# Supplementary Note: Sequential Mutations in a Nanobody Against a HypC-Family Chaperone

The target is a bacterial hydrogenase formation chaperone of the HypC/HybG/HupF family, and the binder is a nanobody. Both chains are numbered sequentially.

Target sequence: MCLTIPKKVIEIRGGGIVVAEDIRGDRQEFKTIVQLEIGDYVATQQNMVIQKMEKEEAEEIFDMINSKGDF

Starting nanobody sequence: EVQLVESGGGLVQPGGSLRLSCAASGSLFLIINQAWYRQAPGKGRELVAGITILGDTEYADSVKGRFTISRDNAKNTLYLQMNSLRPEDTAVYYCAFSVYYYGLRKLEKYWGQGTLVTVSS

A model of the two together, with the target as the first chain:
Amino acid sequence: MCLTIPKKVIEIRGGGIVVAEDIRGDRQEFKTIVQLEIGDYVATQQNMVIQKMEKEEAEEIFDMINSKGDF
Amino acid sequence: EVQLVESGGGLVQPGGSLRLSCAASGSLFLIINQAWYRQAPGKGRELVAGITILGDTEYADSVKGRFTISRDNAKNTLYLQMNSLRPEDTAVYYCAFSVYYYGLRKLEKYWGQGTLVTVSS
């Protein structure tokens, strides 16, 4: 069971619900027990926020993904 | 910790087909790259096919047009469809996943135990 590419929180809906946007711009609702603000990066699994991430870590992952694959 | 289990190998006649599967178990990791390698007796391990997290694929020249790498992300399973098999495809086939552990900020590569493919009359 794996996590997804980090997503950016774009909306706080209350009731433990946020909307986050992936690198393609696709938006999805996620349940969260972690307190989040618009602009935060998150690791998710299915419809759940698993953890809040440091911006630097999210950027490191984006750099890794955009590099040509090294199998 | 990630564990990889290959299956689908066997004995097949030249011109035949096989489909290999590689199922991953474990949690709290991001899969960055996935690949199939093979190793024939007395030879080094060589890349057969790879697929990136974005879906970009790469194939060894010797298998282009005959083999197709694919995956099912919901099942954490990697596949290799092998068509038009030749005796020189005989090898132990290994899957390999490069994974990233959030928080630890660590990239790790995992290998399966291998599945034997024999192509012979």

All structures and binding outcomes below are computed, not measured, so experiments could give a different picture.

## Trial 1: Y100W

The first mutation is Y100W, in CDR3. In the starting design, Y100 hydrogen-bonds to the target's E57 and packs against E57, I61 and M64.

The mutation is predicted to strengthen binding, and W100 enters the working design. W100 keeps all of those contacts and adds packing on the target's E60, while the binder's Y102 now also reaches P6. The larger aromatic surface of tryptophan probably covers more of this helical patch.

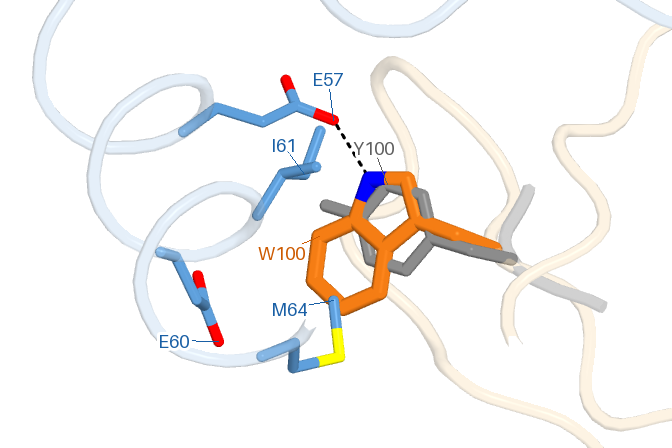
Close-up of Y100W, with the old side chain in gray, the new one in orange and the target's E57, E60, I61 and M64 in blue. The close-ups each come from a single predicted structure, whose polar contacts are dashed; the text counts only contacts that most of the models share.

## Trial 2: I31F and I32V

Two neighbouring CDR1 residues change together: I31F and I32V. In the working design, I31 sits against the target's C2 and I32 against its M64.

The pair is predicted to weaken binding, so both isoleucines stay. F31 still meets C2 and V32 still meets M64; the only listed loss is the contact between the binder's Y102 and the target's Q51. The contacts say little about the cause, and the two mutations cannot be separated.

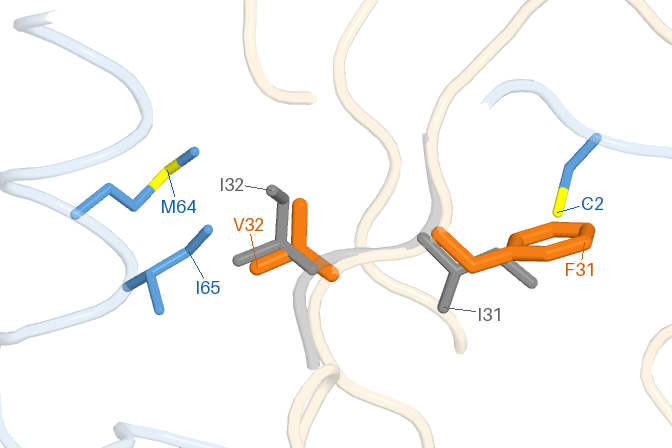
Close-up of I31F and I32V with the target's C2, M64 and I65.

## Trial 3: L30Y

L30Y replaces a CDR1 leucine that packs on the target's T4 and I5.

Binding is predicted to weaken sharply, and L30 is retained. This happens although Y30 touches more of the target than L30 did: L3, T4, I5, P6, M53 and I61. Meanwhile the binder's Y102 loses its packing on L3 and P6 and its hydrogen bond to the backbone of T4. The bulkier tyrosine is likely competing with Y102 for the same surface.

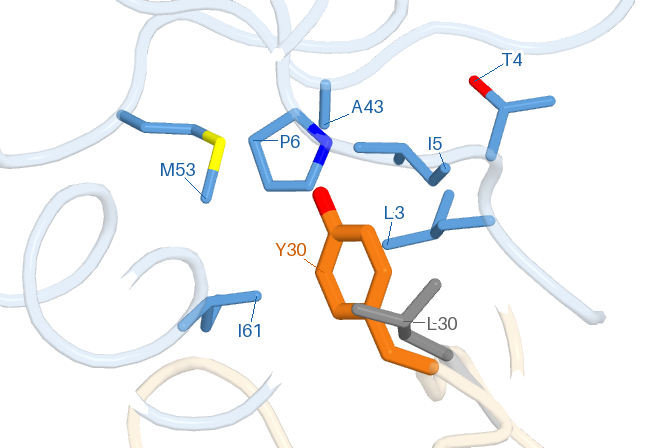
Close-up of L30Y with the target's L3, T4, I5, P6, A43, M53 and I61.

## Trial 4: N33T and W100Y

This trial combines N33T in CDR1 with W100Y in CDR3, the reverse of the first mutation. N33 packs on the target's F71; W100 hydrogen-bonds to E57 and packs on E57, E60, I61 and M64.

Together they are predicted to weaken binding, and neither is kept. T33 still packs on F71, but Y100 no longer reaches E60, and the binder's Y102 loses P6. Since Y100W alone is predicted to help, its reversal probably accounts for some of the loss. The share due to N33T is unknown.

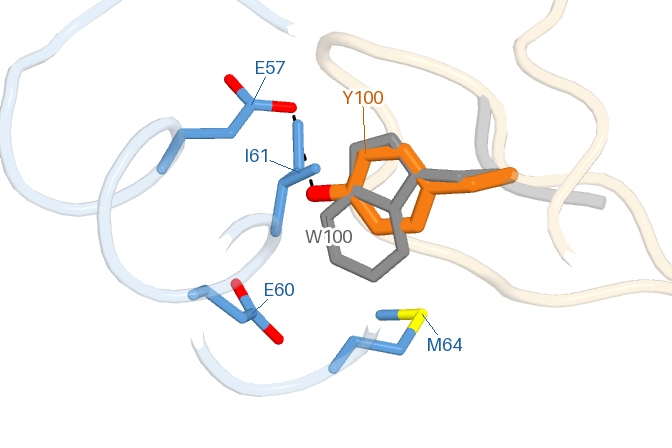
Close-up of W100Y with the target's E57, E60, I61 and M64.

## Trial 5: Q34N and Y102L

Q34N in CDR1 is paired with Y102L in CDR3. Q34 only grazes the target's F71. Y102 is far more embedded, packing on L3, P6, A43, Q51, M53 and I61 and hydrogen-bonding to the backbone of T4.

The double mutant is predicted to bind more weakly than the working design, which stands. N34 grazes F71 just as Q34 did, whereas L102 keeps only L3, Q51 and M53. Leucine has no hydroxyl group to replace tyrosine's hydrogen bond, a likely part of the cost, though the pair was not tested apart.

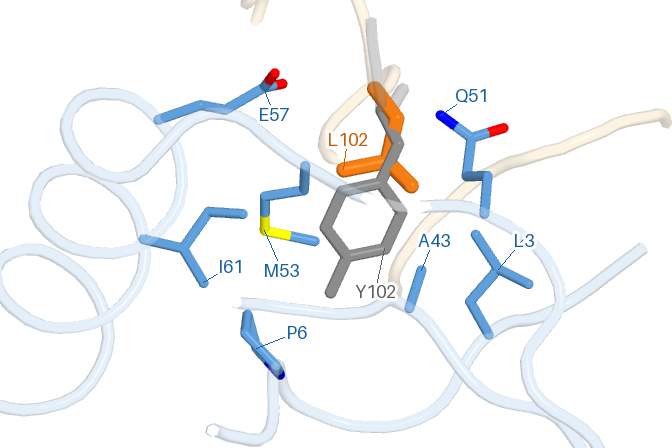
Close-up of Y102L with the target's L3, P6, A43, Q51, M53, E57 and I61.

## Trial 6: G50L and I53R

Both mutations, G50L and I53R, fall in CDR2. G50 lies at the margin of the target's F71, and I53 packs on the target's I5 and I65.

Weaker binding is predicted, and the working design keeps G50 and I53. R53 still touches I5 and I65, and L50 still only skirts F71. Around F71, however, the binder's Y37 gives up its hydrogen bond to the backbone for packing, L47 and T52 lose contact, and A96 and S98 gain it. Leucine's added bulk at position 50 may be disturbing this pocket, but I53R could contribute too.

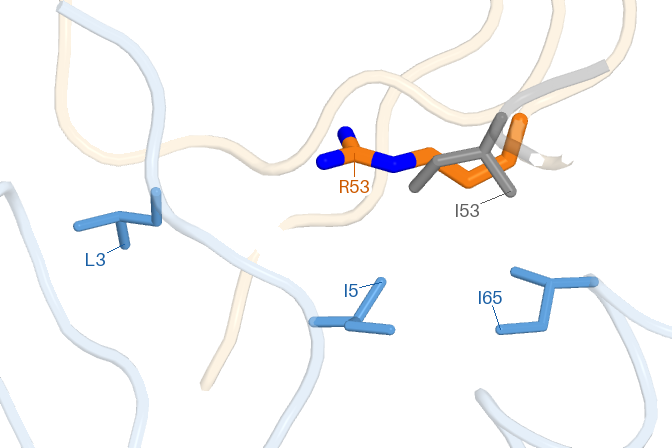
Close-up of I53R with the target's L3, I5 and I65.

## Trial 7: E58S and R105M

E58S in CDR2 comes with R105M in CDR3. E58 packs on the target's F71, while R105 packs on E56 and E57 and forms a salt bridge with E60.

The combination is predicted to weaken binding and is not carried forward. S58 hardly reaches F71, and M105 retains only E57. Methionine is uncharged and cannot form the salt bridge, which probably matters beside three glutamates; the shorter side chain at 58 may add to the loss.

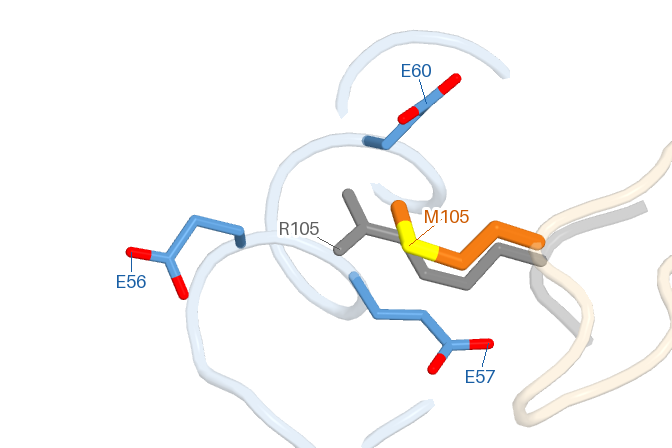
Close-up of R105M with the target's E56, E57 and E60.

## Trial 8: I32F and T52W

I32F in CDR1 and T52W in CDR2 are introduced together. I32 packs on the target's M64, and T52 packs on its F71.

This pair is predicted to strengthen binding, and both mutations join W100 in the working design. F32 extends from M64 to I65. W52 keeps F71, adds K68 and hydrogen-bonds to the backbone of G69. Nearby, the binder's D56 gains a salt bridge with the target's K68 and L54 reaches I23, while L107 loses M64. Larger aromatic side chains plausibly bury more of the target here, but the benefit cannot be divided between them.

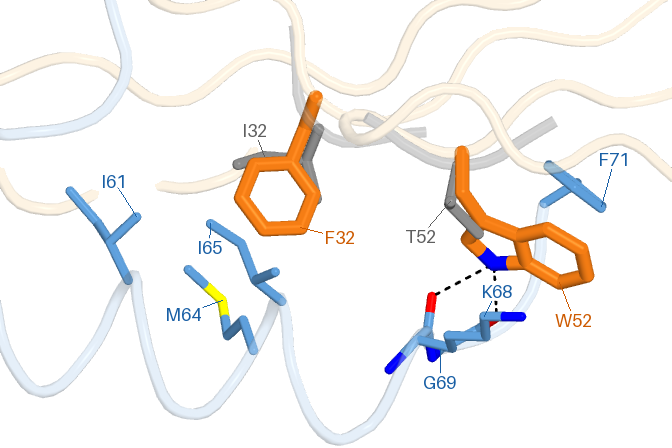
Close-up of I32F and T52W with the target's I61, M64, I65, K68, G69 and F71.

## Trial 9: Y102R

Y102R puts a positive charge at a CDR3 position where tyrosine packs on the target's L3, P6, A43, M53 and I61 and hydrogen-bonds to the backbone of T4.

The mutation is predicted to weaken binding, leaving Y102 in place. R102 abandons those contacts for a hydrogen bond to Q51 and a salt bridge with E57. Elsewhere in the binder, R105 gains a salt bridge with the target's E54, but W100 loses E60 and the backbone of G103 loses its hydrogen bond to E57. The new charge pairs apparently do not repay the lost packing.

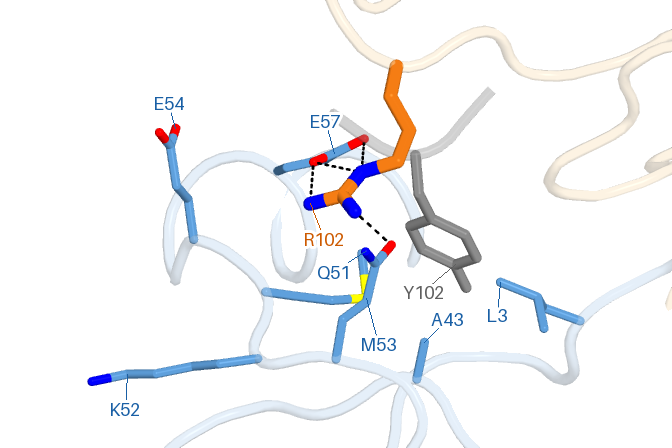
Close-up of Y102R with the target's L3, A43, Q51, K52, M53, E54 and E57.

## Trial 10: G103A

G103A adds a single methyl group in CDR3. The backbone of G103 hydrogen-bonds to the target's E57.

Even this small mutation is predicted to weaken binding, and G103 remains. A103 has no lasting contact with the target, and the hydrogen bond is gone. The binder's F29, F32 and N76 pick up packing on M1, I61 and C2 respectively, while Y102 loses P6. The added methyl may be what keeps the backbone from its earlier position.

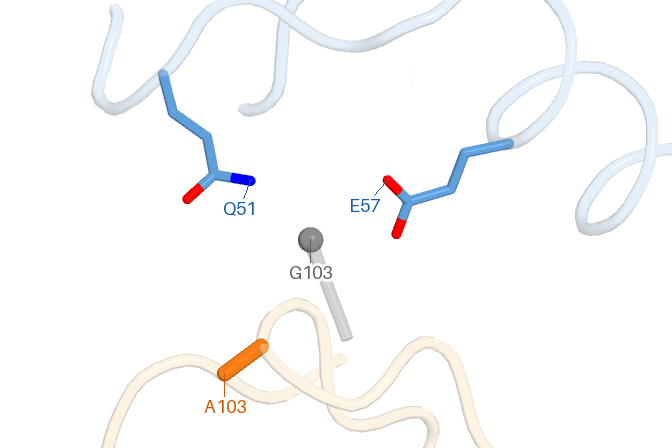
Close-up of G103A with the target's Q51 and E57.

## Trial 11: L30N

L30N returns to the CDR1 leucine that packs on the target's T4 and I5, this time with a smaller, polar side chain.

A sharp weakening of binding is predicted, so L30 is kept again. N30 packs on L3 instead, and its backbone bonds to that of M1. The backbone pairing shifts along the loop: F29 loses its bond to L3, and I31 gains bonds to M1 and L3 but no longer packs on C2. W52 also loses its hydrogen bond to the backbone of G69. A polar amide is probably a poor substitute for leucine's greasy contact with I5.

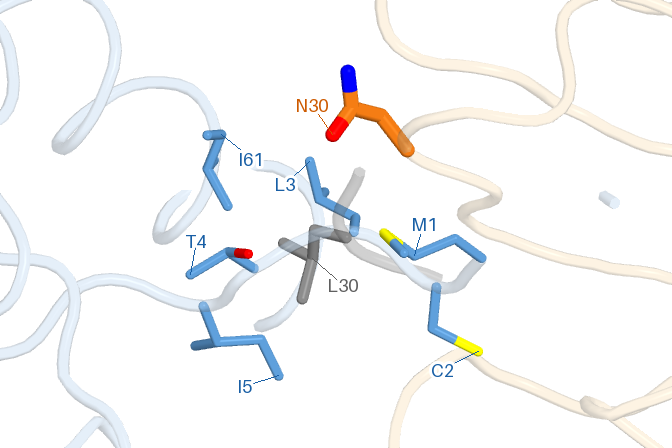
Close-up of L30N with the target's M1, C2, L3, T4, I5 and I61.

## Trial 12: I31E

I31E places a negative charge in CDR1, where I31 packs on the target's C2.

The predicted effect is a large weakening of binding, and I31 stays in the working design. E31 still packs on C2, and no other contact is listed as changing, so the contacts alone do not explain the result. One plausible cost is burying a charged group where a nonpolar one had been.

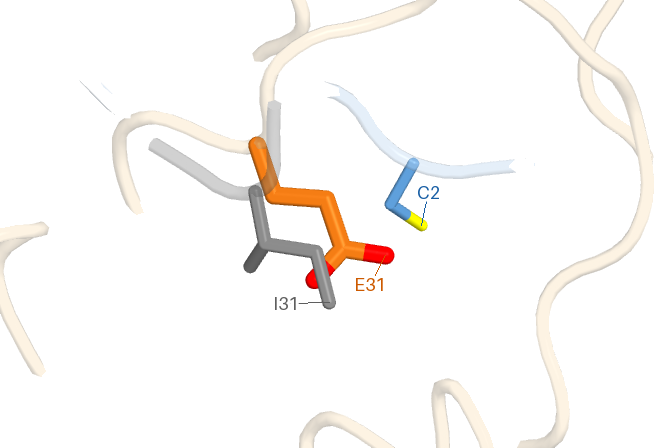
Close-up of I31E with the target's C2.

## Trial 13: W52N and W100Y

W52N in CDR2 is combined with W100Y in CDR3. W52 packs on the target's K68 and F71 and hydrogen-bonds to the backbone of G69; W100 hydrogen-bonds to E57 and packs on E57, E60, I61 and M64.

Together they are predicted to weaken binding greatly, and both tryptophans are retained. N52 keeps only F71, and the binder's D56 loses its salt bridge with K68. Y100 again falls short of E60. Losing two large aromatic surfaces at once probably explains much of the drop, though not how it divides.

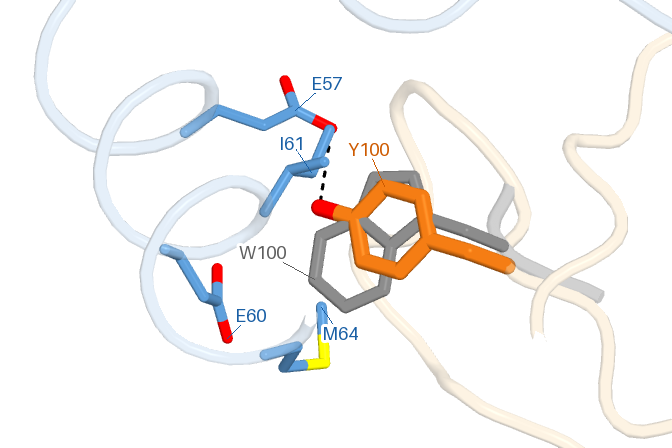
Close-up of W100Y with the target's E57, E60, I61 and M64.

## Trial 14: R105S

R105S tests the CDR3 arginine alone. R105 packs on the target's E56 and E57 and forms a salt bridge with E60.

The mutation is predicted to weaken binding, and R105 is kept. S105 has only a marginal contact with E57. New packing by the binder's F29 on M1 and F32 on I61 does not offset the change. Serine is short and uncharged, so the loss of the salt bridge is a likely cause.

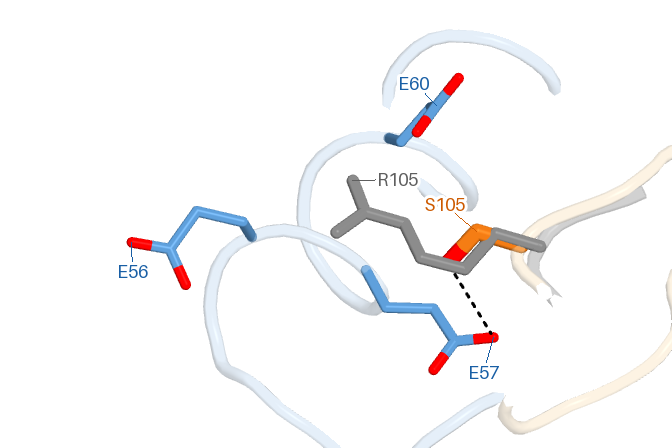
Close-up of R105S with the target's E56, E57 and E60.

## Trial 15: R105H

R105H replaces the same arginine, with its packing on the target's E56 and E57 and its salt bridge to E60, by a smaller side chain that can still hydrogen-bond.

Here too binding is predicted to weaken, and the working design does not change. H105 packs on E57 and hydrogen-bonds to E60, but the salt bridge and the contact with E56 are lost. The binder's L30 and F32 both gain I61, while Y102 loses P6. Histidine is mostly uncharged at neutral pH, so it probably answers the glutamates less well than arginine.

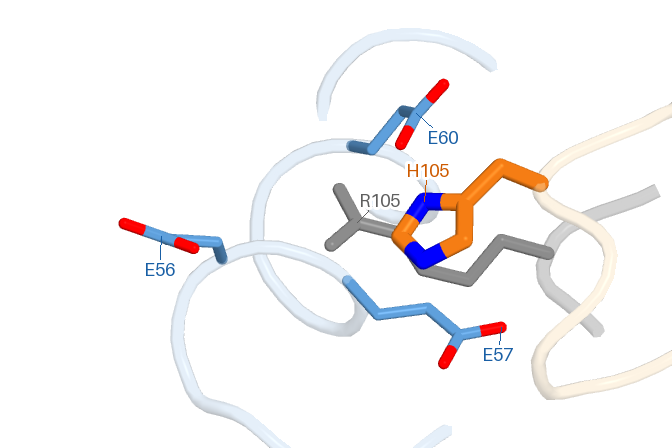
Close-up of R105H with the target's E56, E57 and E60.

## Trial 16: F29S and S98L

F29S in CDR1 is paired with S98L in CDR3. The backbone of F29 hydrogen-bonds to that of the target's L3; S98 has no lasting contact with the target.

The pair is predicted to strengthen binding, and both mutations are carried forward. S29 preserves the backbone bond to L3, and L98 now packs on F71. The binder's N33 gains a hydrogen bond to the backbone of D70 and L30 gains I61, while L54 loses I23. The new nonpolar contact with F71 is a plausible source of the gain, but F29S has not been tested separately.

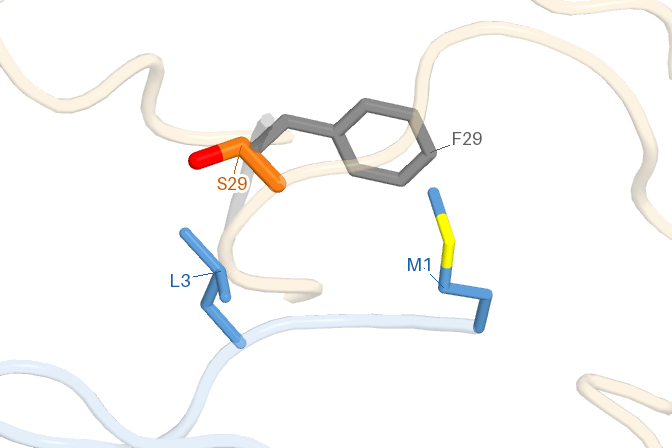
Close-up of F29S with the target's M1 and L3.

## Trial 17: Q34S and I51M

Q34S in CDR1 is combined with I51M in CDR2. Both original residues make only slight contact with the target's F71.

The double mutant is predicted to weaken binding, and neither mutation is adopted. S34 and M51 touch F71 as lightly as before, but the binder's L98 loses its packing on F71 and N33 its hydrogen bond to the backbone of D70. The small changes beside F71 may be felt indirectly through these neighbours.

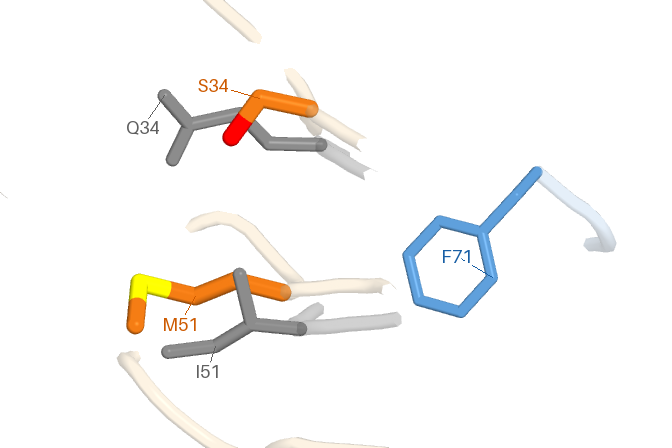
Close-up of Q34S and I51M with the target's F71.

## Final design

The best design overall is the one reached in Trial 16. It carries F29S, I32F, T52W, S98L and Y100W, and is predicted to bind much more strongly than the starting nanobody.

Final nanobody sequence: EVQLVESGGGLVQPGGSLRLSCAASGSLSLIFNQAWYRQAPGKGRELVAGIWILGDTEYADSVKGRFTISRDNAKNTLYLQMNSLRPEDTAVYYCAFLVWYYGLRKLEKYWGQGTLVTVSS

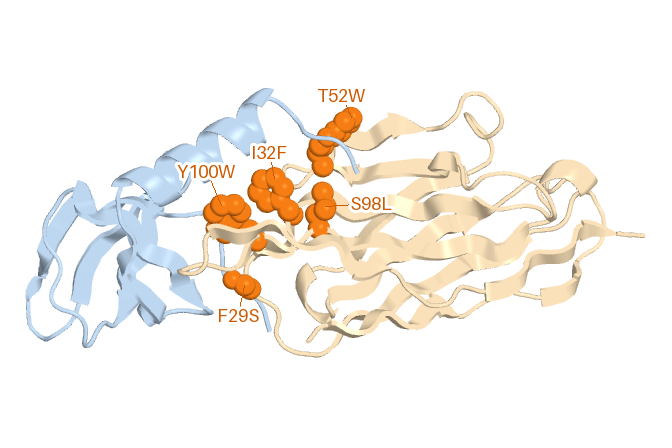
The whole final complex, with the target in pale blue, the binder in pale orange and the side chains that differ from the start as orange spheres.

## What this target wants from a binder

The predictions favor a broad aromatic residue at binder position 100, where tryptophan covers the target's E57, E60, I61 and M64. Position 102 favors tyrosine, which combines packing around L3, A43 and M53 with a hydrogen bond to the backbone of T4; arginine is disfavored there, as is leucine in a paired test. Glycine suits position 103, and even alanine is predicted to cost binding.

At position 105, arginine's positive charge suits the target's E56, E57 and E60. Serine and histidine are each predicted to be worse, and methionine also falls short in combination with E58S.

In CDR1, position 30 favors leucine over both larger tyrosine and polar asparagine. Position 31 favors isoleucine; a negative charge is to be avoided, while the case against phenylalanine rests on a paired test.

Around the target's I65, K68 and F71, the predictions favor F32 with W52, and L98 with S29, but only as pairs. Residues lining F71, including G50, Q34 and I51, are best changed cautiously, since every combination that alters them is predicted to weaken binding. Across the interface, added contacts alone are a poor guide: L30Y gains many and is still predicted to lose badly.